Interviewer: The target is the hydrogenase maturation factor HypA from Mycolicibacterium parafortuitum: MHEMAITLSVVDAVCEHAAGRRVHEVRLEVGALCAVVPDSMQFCFELATEGTAAAGARLDIDVRPGTGHCRTCGDDFVLADLILLCRCGSADIEVTAGRDILIRSMEVS

The starting nanobody, numbered sequentially along its chain, is: QVQLVESGGGLVQVGGSLRLSCVVSGSFFSLYTVGWYRQAPGKRREMVADIDIFGDTEYAGSVKGRFTISRDNAKKTSYLQMNNVKPEDTGVYYCRLGSSREYWGQGTQVTVSS

Predicted complex (target, then binder):
Amino acid sequence: MHEMAITLSVVDAVCEHAAGRRVHEVRLEVGALCAVVPDSMQFCFELATEGTAAAGARLDIDVRPGTGHCRTCGDDFVLADLILLCRCGSADIEVTAGRDILIRSMEVS
Amino acid sequence: QVQLVESGGGLVQVGGSLRLSCVVSGSFFSLYTVGWYRQAPGKRREMVADIDIFGDTEYAGSVKGRFTISRDNAKKTSYLQMNNVKPEDTGVYYCRLGSSREYWGQGTQVTVSS
């Protein structure tokens, strides 16, 4: 469900930047806290790109871990899952990475 | 080149309303979390609100129920609607694009007067 919605946003952004050029490859950096299943996104990308400048393009997905900062104890840590909880027991967590999707690069012609 | 420009700040009466805008130039706006932060003189910069790439929002406790963050991906713009403002809302308001990236605007001053 989330995969198709986010994939459509990616395809829109890709096609906007291609500006009429053919897209051959898109390299994405996906934050782990987006809760995206890469295989599902690959499938959605193939469907969403049909009839666009990105049809047939290769999609390379690199999932990056989330990170947080505890405002109570000052600890910085990796968010291994979607639970925003410090070891000190605090839920007062600033997410410092892992909630974005970055188009790292595109190959166009 | 990503650039963020905040606007809409100014003088507002206690209990009044103000709408801030953050216009982003550059591509991929829809794929980034947008945050609004504020800083009063002598205080730490604090998160006010953010809105993620799915449209889900979070608010600081001090503004919950009074402020509303939104985004318009077609216009590459985020809005912060400030209602029922209080003196403690005075400060410079900054727009942040991304959770791990440091794309920041230059800020817009909000001053709440009685």

Where does it sit?

Designer: Its CDR loops cover a helical face of the target, including Ile6, Val10 and His17, and the nearby stretch from Glu94 to Ile103. All structures and binding outcomes here are computed predictions, not measurements.

Interviewer: What does the first replacement, L31V in CDR1, do?

Designer: Predicted binding is weaker. The binder's Leu31 nestles against the target's Ser9, Val10, Ile101 and Ile103, and forms a backbone hydrogen bond with Ile101. Valine yields no reliable pose, perhaps because it is too short to fill this hydrophobic patch.

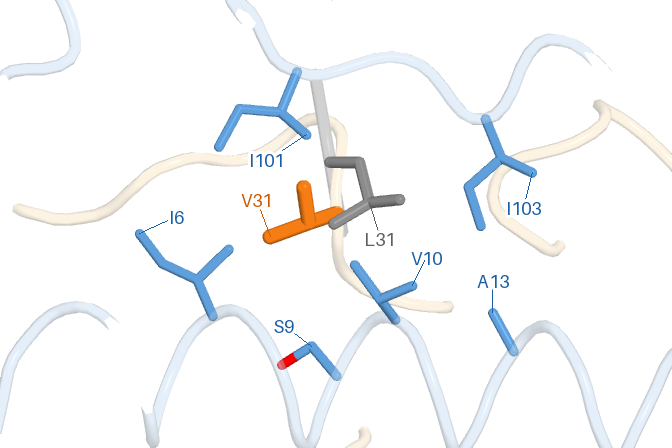
L31V near the target's Val10, Ile101 and Ile103, with the old side chain gray, the new one orange and target residues blue. Each close-up shows one of several predicted models, with close polar atoms joined by dashes; the text follows the consensus of the predictions, so the two can differ.

Interviewer: And L31H?

Designer: It is also predicted to bind worse, with no dependable placement. A flat, polar ring probably suits those greasy side chains less than leucine does.

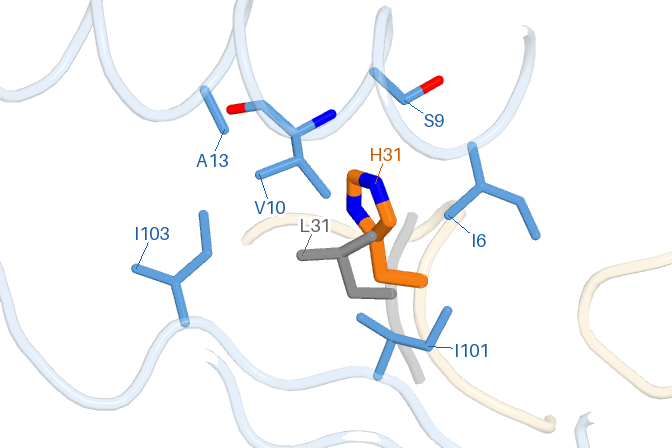
L31H beside the target's Val10, Ile101 and Ile103.

Interviewer: What about I53V with S100E?

Designer: Predicted affinity is about unchanged. In CDR2, valine keeps contact with the target's Ile6 but loses Ile101. In CDR3, glutamate replaces a loosely engaged serine, meeting the target's Ala97 and forming a salt bridge with Arg64. Loss and gain may cancel, and neither replacement is kept.

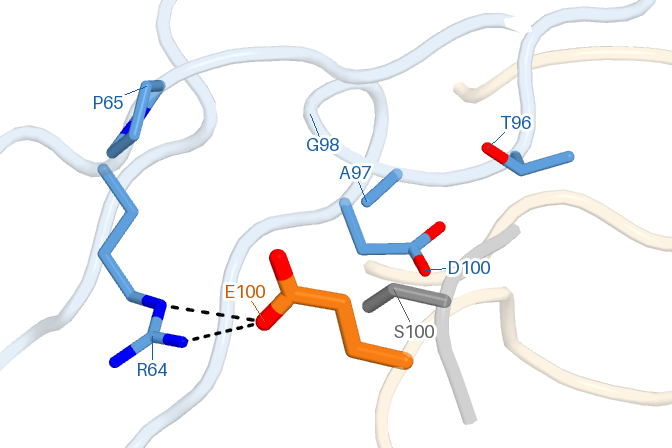
S100E with the target's Arg64 and Ala97.

Interviewer: How does S27Q fare?

Designer: It is expected to bind about equally, so serine stays. Glutamine preserves the hydrogen bond to the target's His17 and adds packing there, while the binder's Thr33 loses its bond to the target's Arg99 backbone.

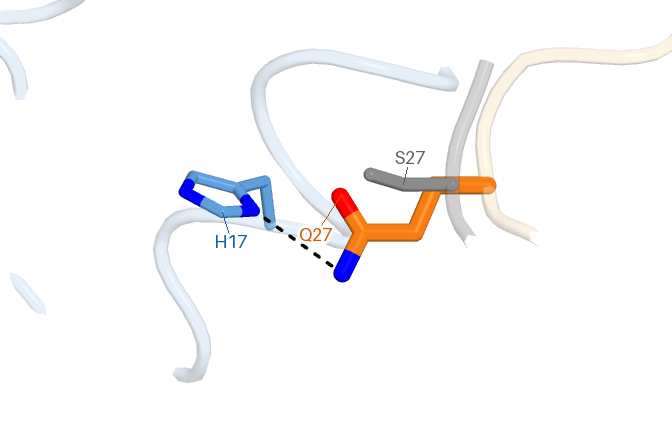
S27Q beside the target's His17.

Interviewer: What happens with F54Y and R101K?

Designer: Predicted affinity increases, making this the best design so far. The binder's Phe54 lay against the target's His2, Ile6 and Cys34. Tyrosine gives up Ile6 but hydrogen-bonds to the Cys34 backbone, which its added hydroxyl would allow, and the binder's Ile53 now reaches Cys34 too. The binder's Arg101 only grazed the target's Leu102, and lysine makes no lasting contact. Tyrosine is the likelier contributor, but the round cannot separate them.

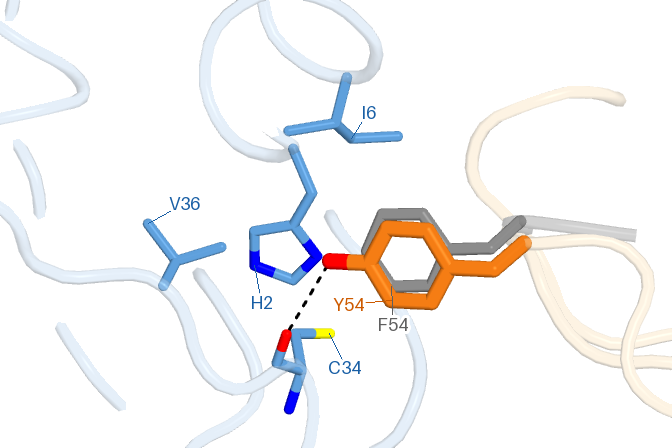
F54Y among the target's His2, Ile6 and Cys34.

Interviewer: Building on that, S30R?

Designer: The replacement is computed to be unfavorable. Serine only brushed the target's Ser9, whereas arginine rests on it and forms a hydrogen bond. Those added contacts do not explain the decline.

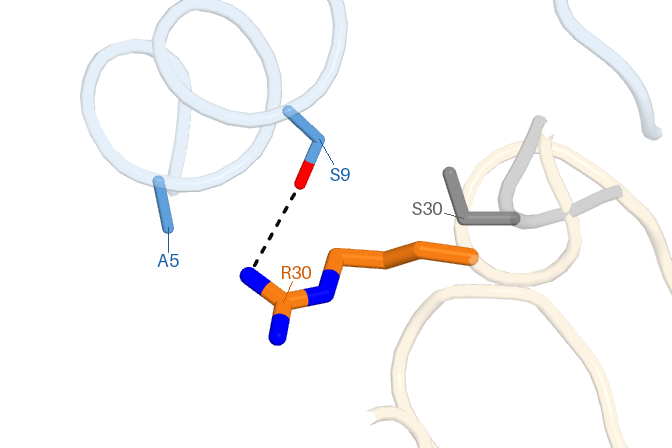
S30R near the target's Ala5 and Ser9.

Interviewer: And T33N?

Designer: Predicted binding is far weaker. The binder's Thr33 hydrogen-bonds to the target's Asp100 through both backbone and side chain, and the asparagine variant cannot be placed with confidence. Threonine's compact, branched shape may matter as much as its polarity.

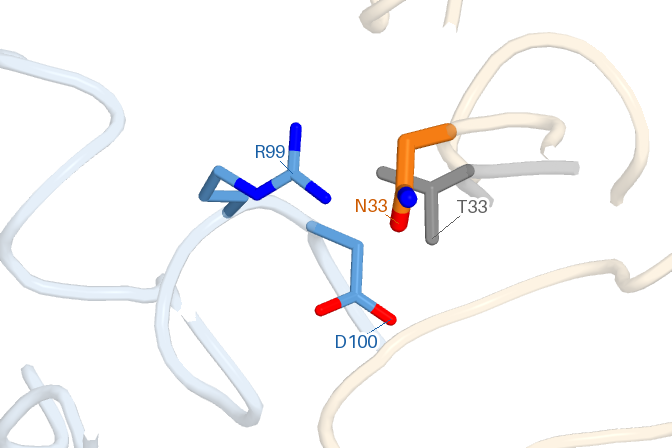
T33N beside the target's Arg99 and Asp100.

Interviewer: What does E58Y do?

Designer: Predicted affinity stays about level, and glutamate remains. Its salt bridge with the target's Arg71 disappears, and tyrosine merely skims Arg99, suggesting that this bridge contributes little.

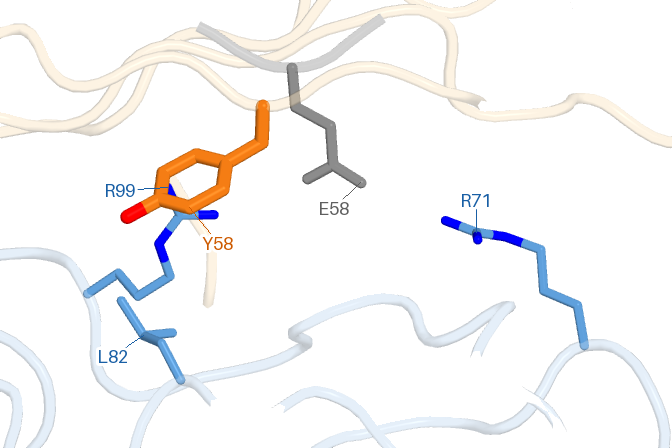
E58Y near the target's Arg71 and Arg99.

Interviewer: What about L31K?

Designer: It is expected to be a much weaker binder, and no trustworthy pose emerges. Leucine, which here also touches the target's Ile6, gives way to a charge that would be costly to bury. Shorter, polar and charged substitutes all trail leucine, pointing to a need for both fit and hydrophobicity.

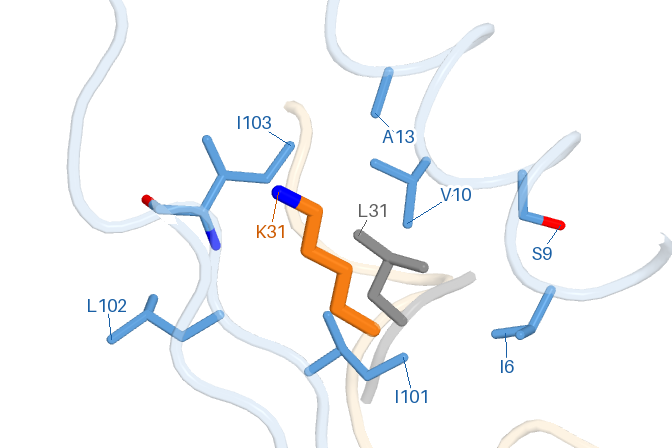
L31K, overlaid on the earlier design's pose, near the target's Ile6, Val10 and Ile101.

Interviewer: How do Y32W and S100I fare together?

Designer: Predicted affinity decreases sharply. The binder's Tyr32 leaned on the target's Asp100, and its Ser100 made a backbone hydrogen bond to that same residue. The variant's position is uncertain. Extra hydrophobic bulk may crowd this polar loop, though either replacement could be responsible.

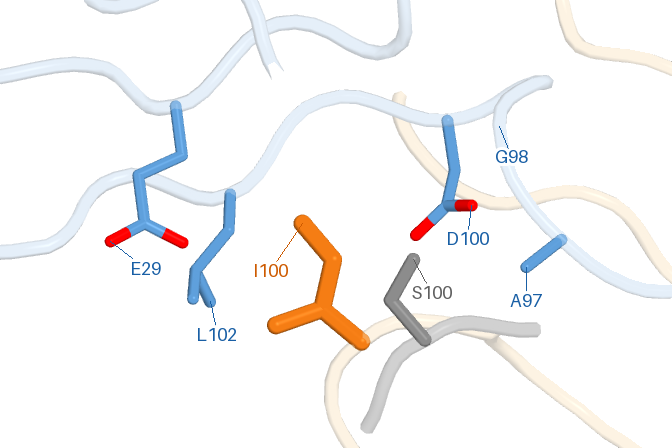
S100I near the target's Ala97, Asp100 and Leu102.

Interviewer: And G98E in CDR3?

Designer: It is predicted to bind better and becomes the best design so far. Glycine hardly reached the target. Glutamate lies along the target's Thr96, Ala97 and Arg99, forming a salt bridge with Arg99 and a hydrogen bond to its backbone. The binder's Arg96 also gains a bond to the Thr96 backbone. These gains apparently outweigh losing the bonds from the binder's Thr33 to Asp100, and the bridge from its Lys76 to the target's Glu16.

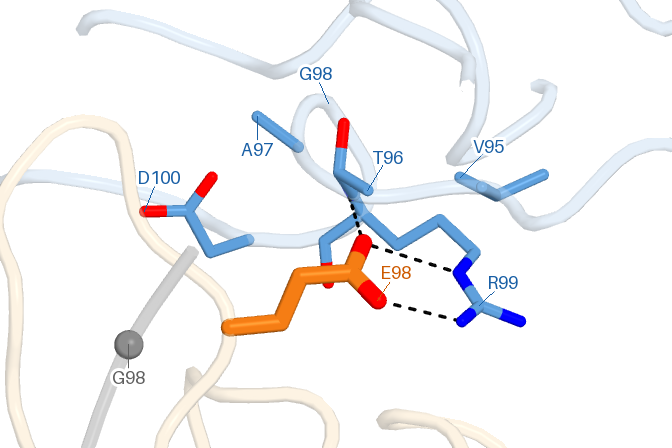
G98E alongside the target's Thr96, Ala97 and Arg99.

Interviewer: What follows from Y32Q?

Designer: Predicted binding is stronger, so glutamine is carried forward. By now tyrosine has only glancing contact with the target's Arg99 and Asp100, as does glutamine, so local contacts do not explain the gain. The effect may be indirect: the binder's Tyr54 gains packing on the target's Cys34, and its Glu98 adds a bond to the target's Gly98 backbone.

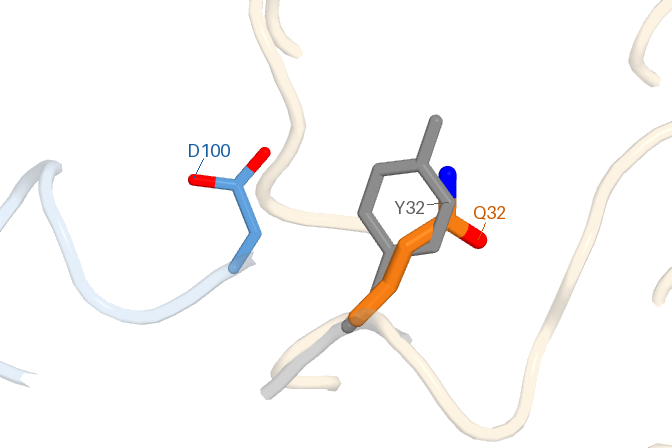
Y32Q near the target's Asp100.

Interviewer: What about Y54S with E98K?

Designer: The pair is computed to be highly unfavorable. Serine abandons the ring's contacts with the target's Ile6 and Cys34 and scarcely reaches His2. Lysine trades the bridge with the target's Arg99 for one with Glu94, and bonds to the Val95 backbone. The binder's Tyr37 and Asp52 gain contacts too, seemingly without compensating. Both the lost ring and the reversed charge could be costly.

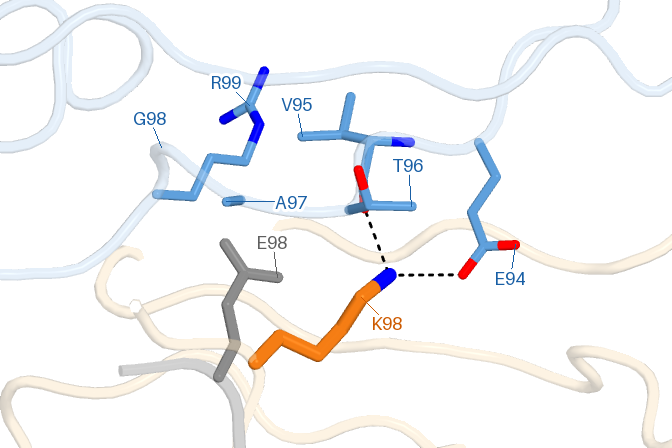
E98K with the target's Glu94, Val95 and Arg99.

Interviewer: And D50F in CDR2?

Designer: It is predicted to bind far worse. The binder's Asp50 forms a salt bridge with the target's Arg99, while phenylalanine can only lie against it. Although the binder's Thr33 and Glu98 pick up contacts, the result suggests that Arg99 needs an acidic partner here.

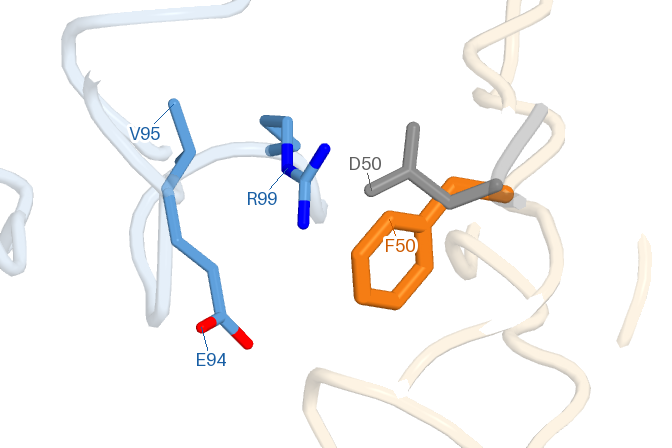
D50F beside the target's Glu94 and Arg99.

Interviewer: How about D50A with I53Y?

Designer: Predicted affinity falls steeply, and the pose is unresolved. Alanine removes the same bridge, while tyrosine puts a large ring where isoleucine fitted among the target's Ile6, Cys34 and Ile101. Losing the acid could suffice, so tyrosine's share is unknown.

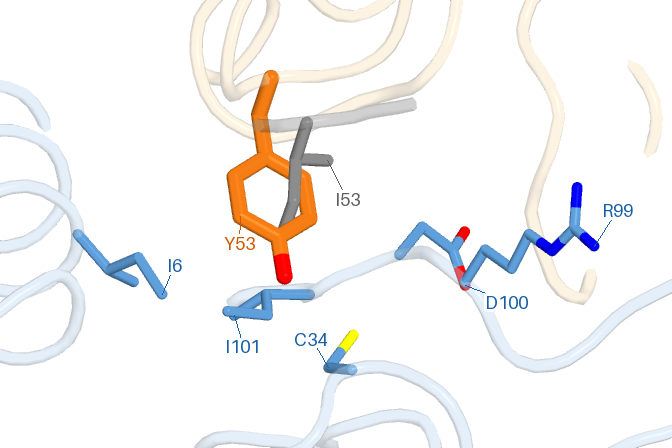
I53Y among the target's Ile6, Cys34 and Ile101.

Interviewer: What does E98N do?

Designer: It is expected to be a weaker binder. Asparagine hydrogen-bonds to the target's backbone at Val95, Thr96, Gly98 and Arg99, and still touches Ala97, but loses the salt bridge and some packing. Glutamate's charge and reach seem more valuable than additional neutral bonds.

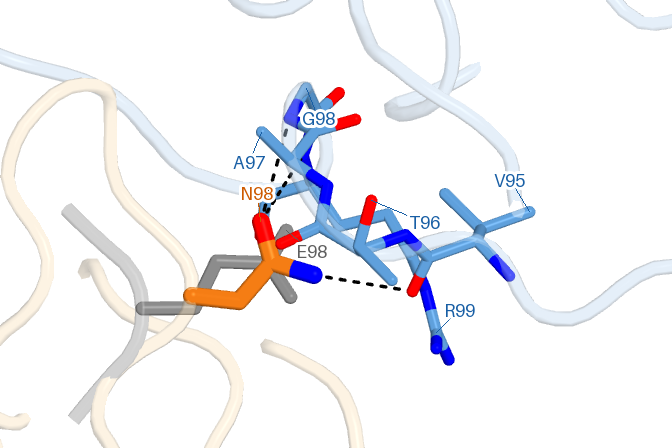
E98N along the target's Val95 to Arg99.

Interviewer: And Q32W with S99R?

Designer: Predicted binding is much weaker, with no convincing pose. Both original residues sat lightly by the target's Asp100, so larger ones may lack room. Tryptophan at binder position 32 again accompanies a large drop, but never appears alone.

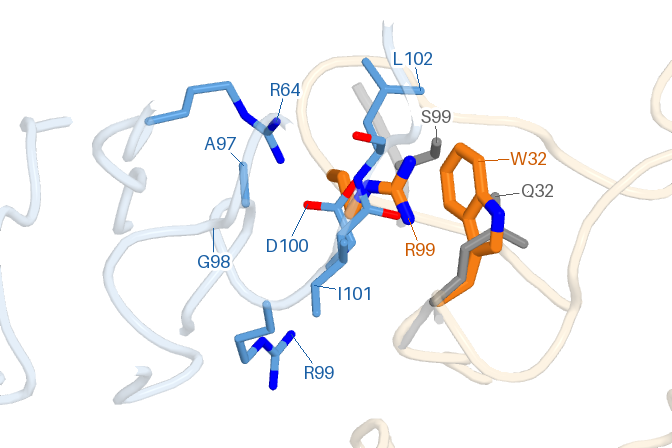
S99R and Q32W, overlaid on the earlier design's pose, near the target's Arg99 and Asp100.

Interviewer: What happens with F28V and T33Y?

Designer: Predicted affinity decreases greatly. The binder's Phe28 spanned the target's Ala13, His17 and Ile103, whereas valine reaches only Ala13. Tyrosine at 33 bonds to the side chain of the target's Arg99 instead of its backbone. The binder's Asp50 loses its bridge to that arginine, and its Glu98 loses contact with the target's Thr96. Either replacement may drive the decline.

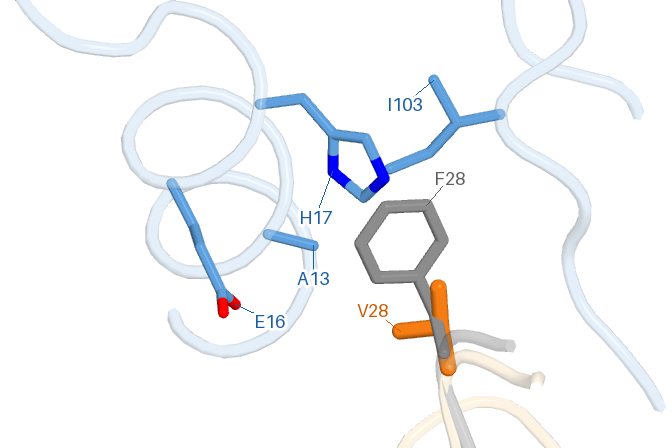
F28V near the target's Ala13, His17 and Ile103.

Interviewer: Which design is best overall?

Designer: The one carrying Y32Q, F54Y, G98E and R101K, which has a confidently modelled interface and is predicted to bind far better than the start: QVQLVESGGGLVQVGGSLRLSCVVSGSFFSLQTVGWYRQAPGKRREMVADIDIYGDTEYAGSVKGRFTISRDNAKKTSYLQMNNVKPEDTGVYYCRLESSKEYWGQGTQVTVSS

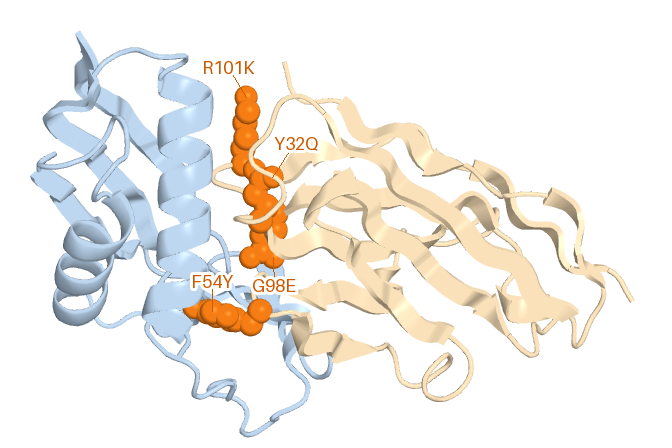
The final complex, with the target pale blue, the binder pale orange and side chains that differ from the start as orange spheres.

Interviewer: What does this target want from a binder?

Designer: The predictions favor hydrophobic cover for the helical face and its neighbors. Leucine at binder position 31 fits the target's Ile6, Val10 and Ile101, flanked by Phe28, Ile53 and Tyr54, with the tyrosine also bonding to the target's Cys34 backbone. They favor acids at binder positions 50 and 98 around the target's Arg99, with threonine at 33 and glutamine at 32 nearby.

They disfavor shortening Leu31 or making it polar, removing either acid, and putting arginine at 30. Shrinking the rings at 28 and 54, or adding bulk at 32, 33, 99 and 100, also looks risky, although that evidence comes mostly from paired replacements.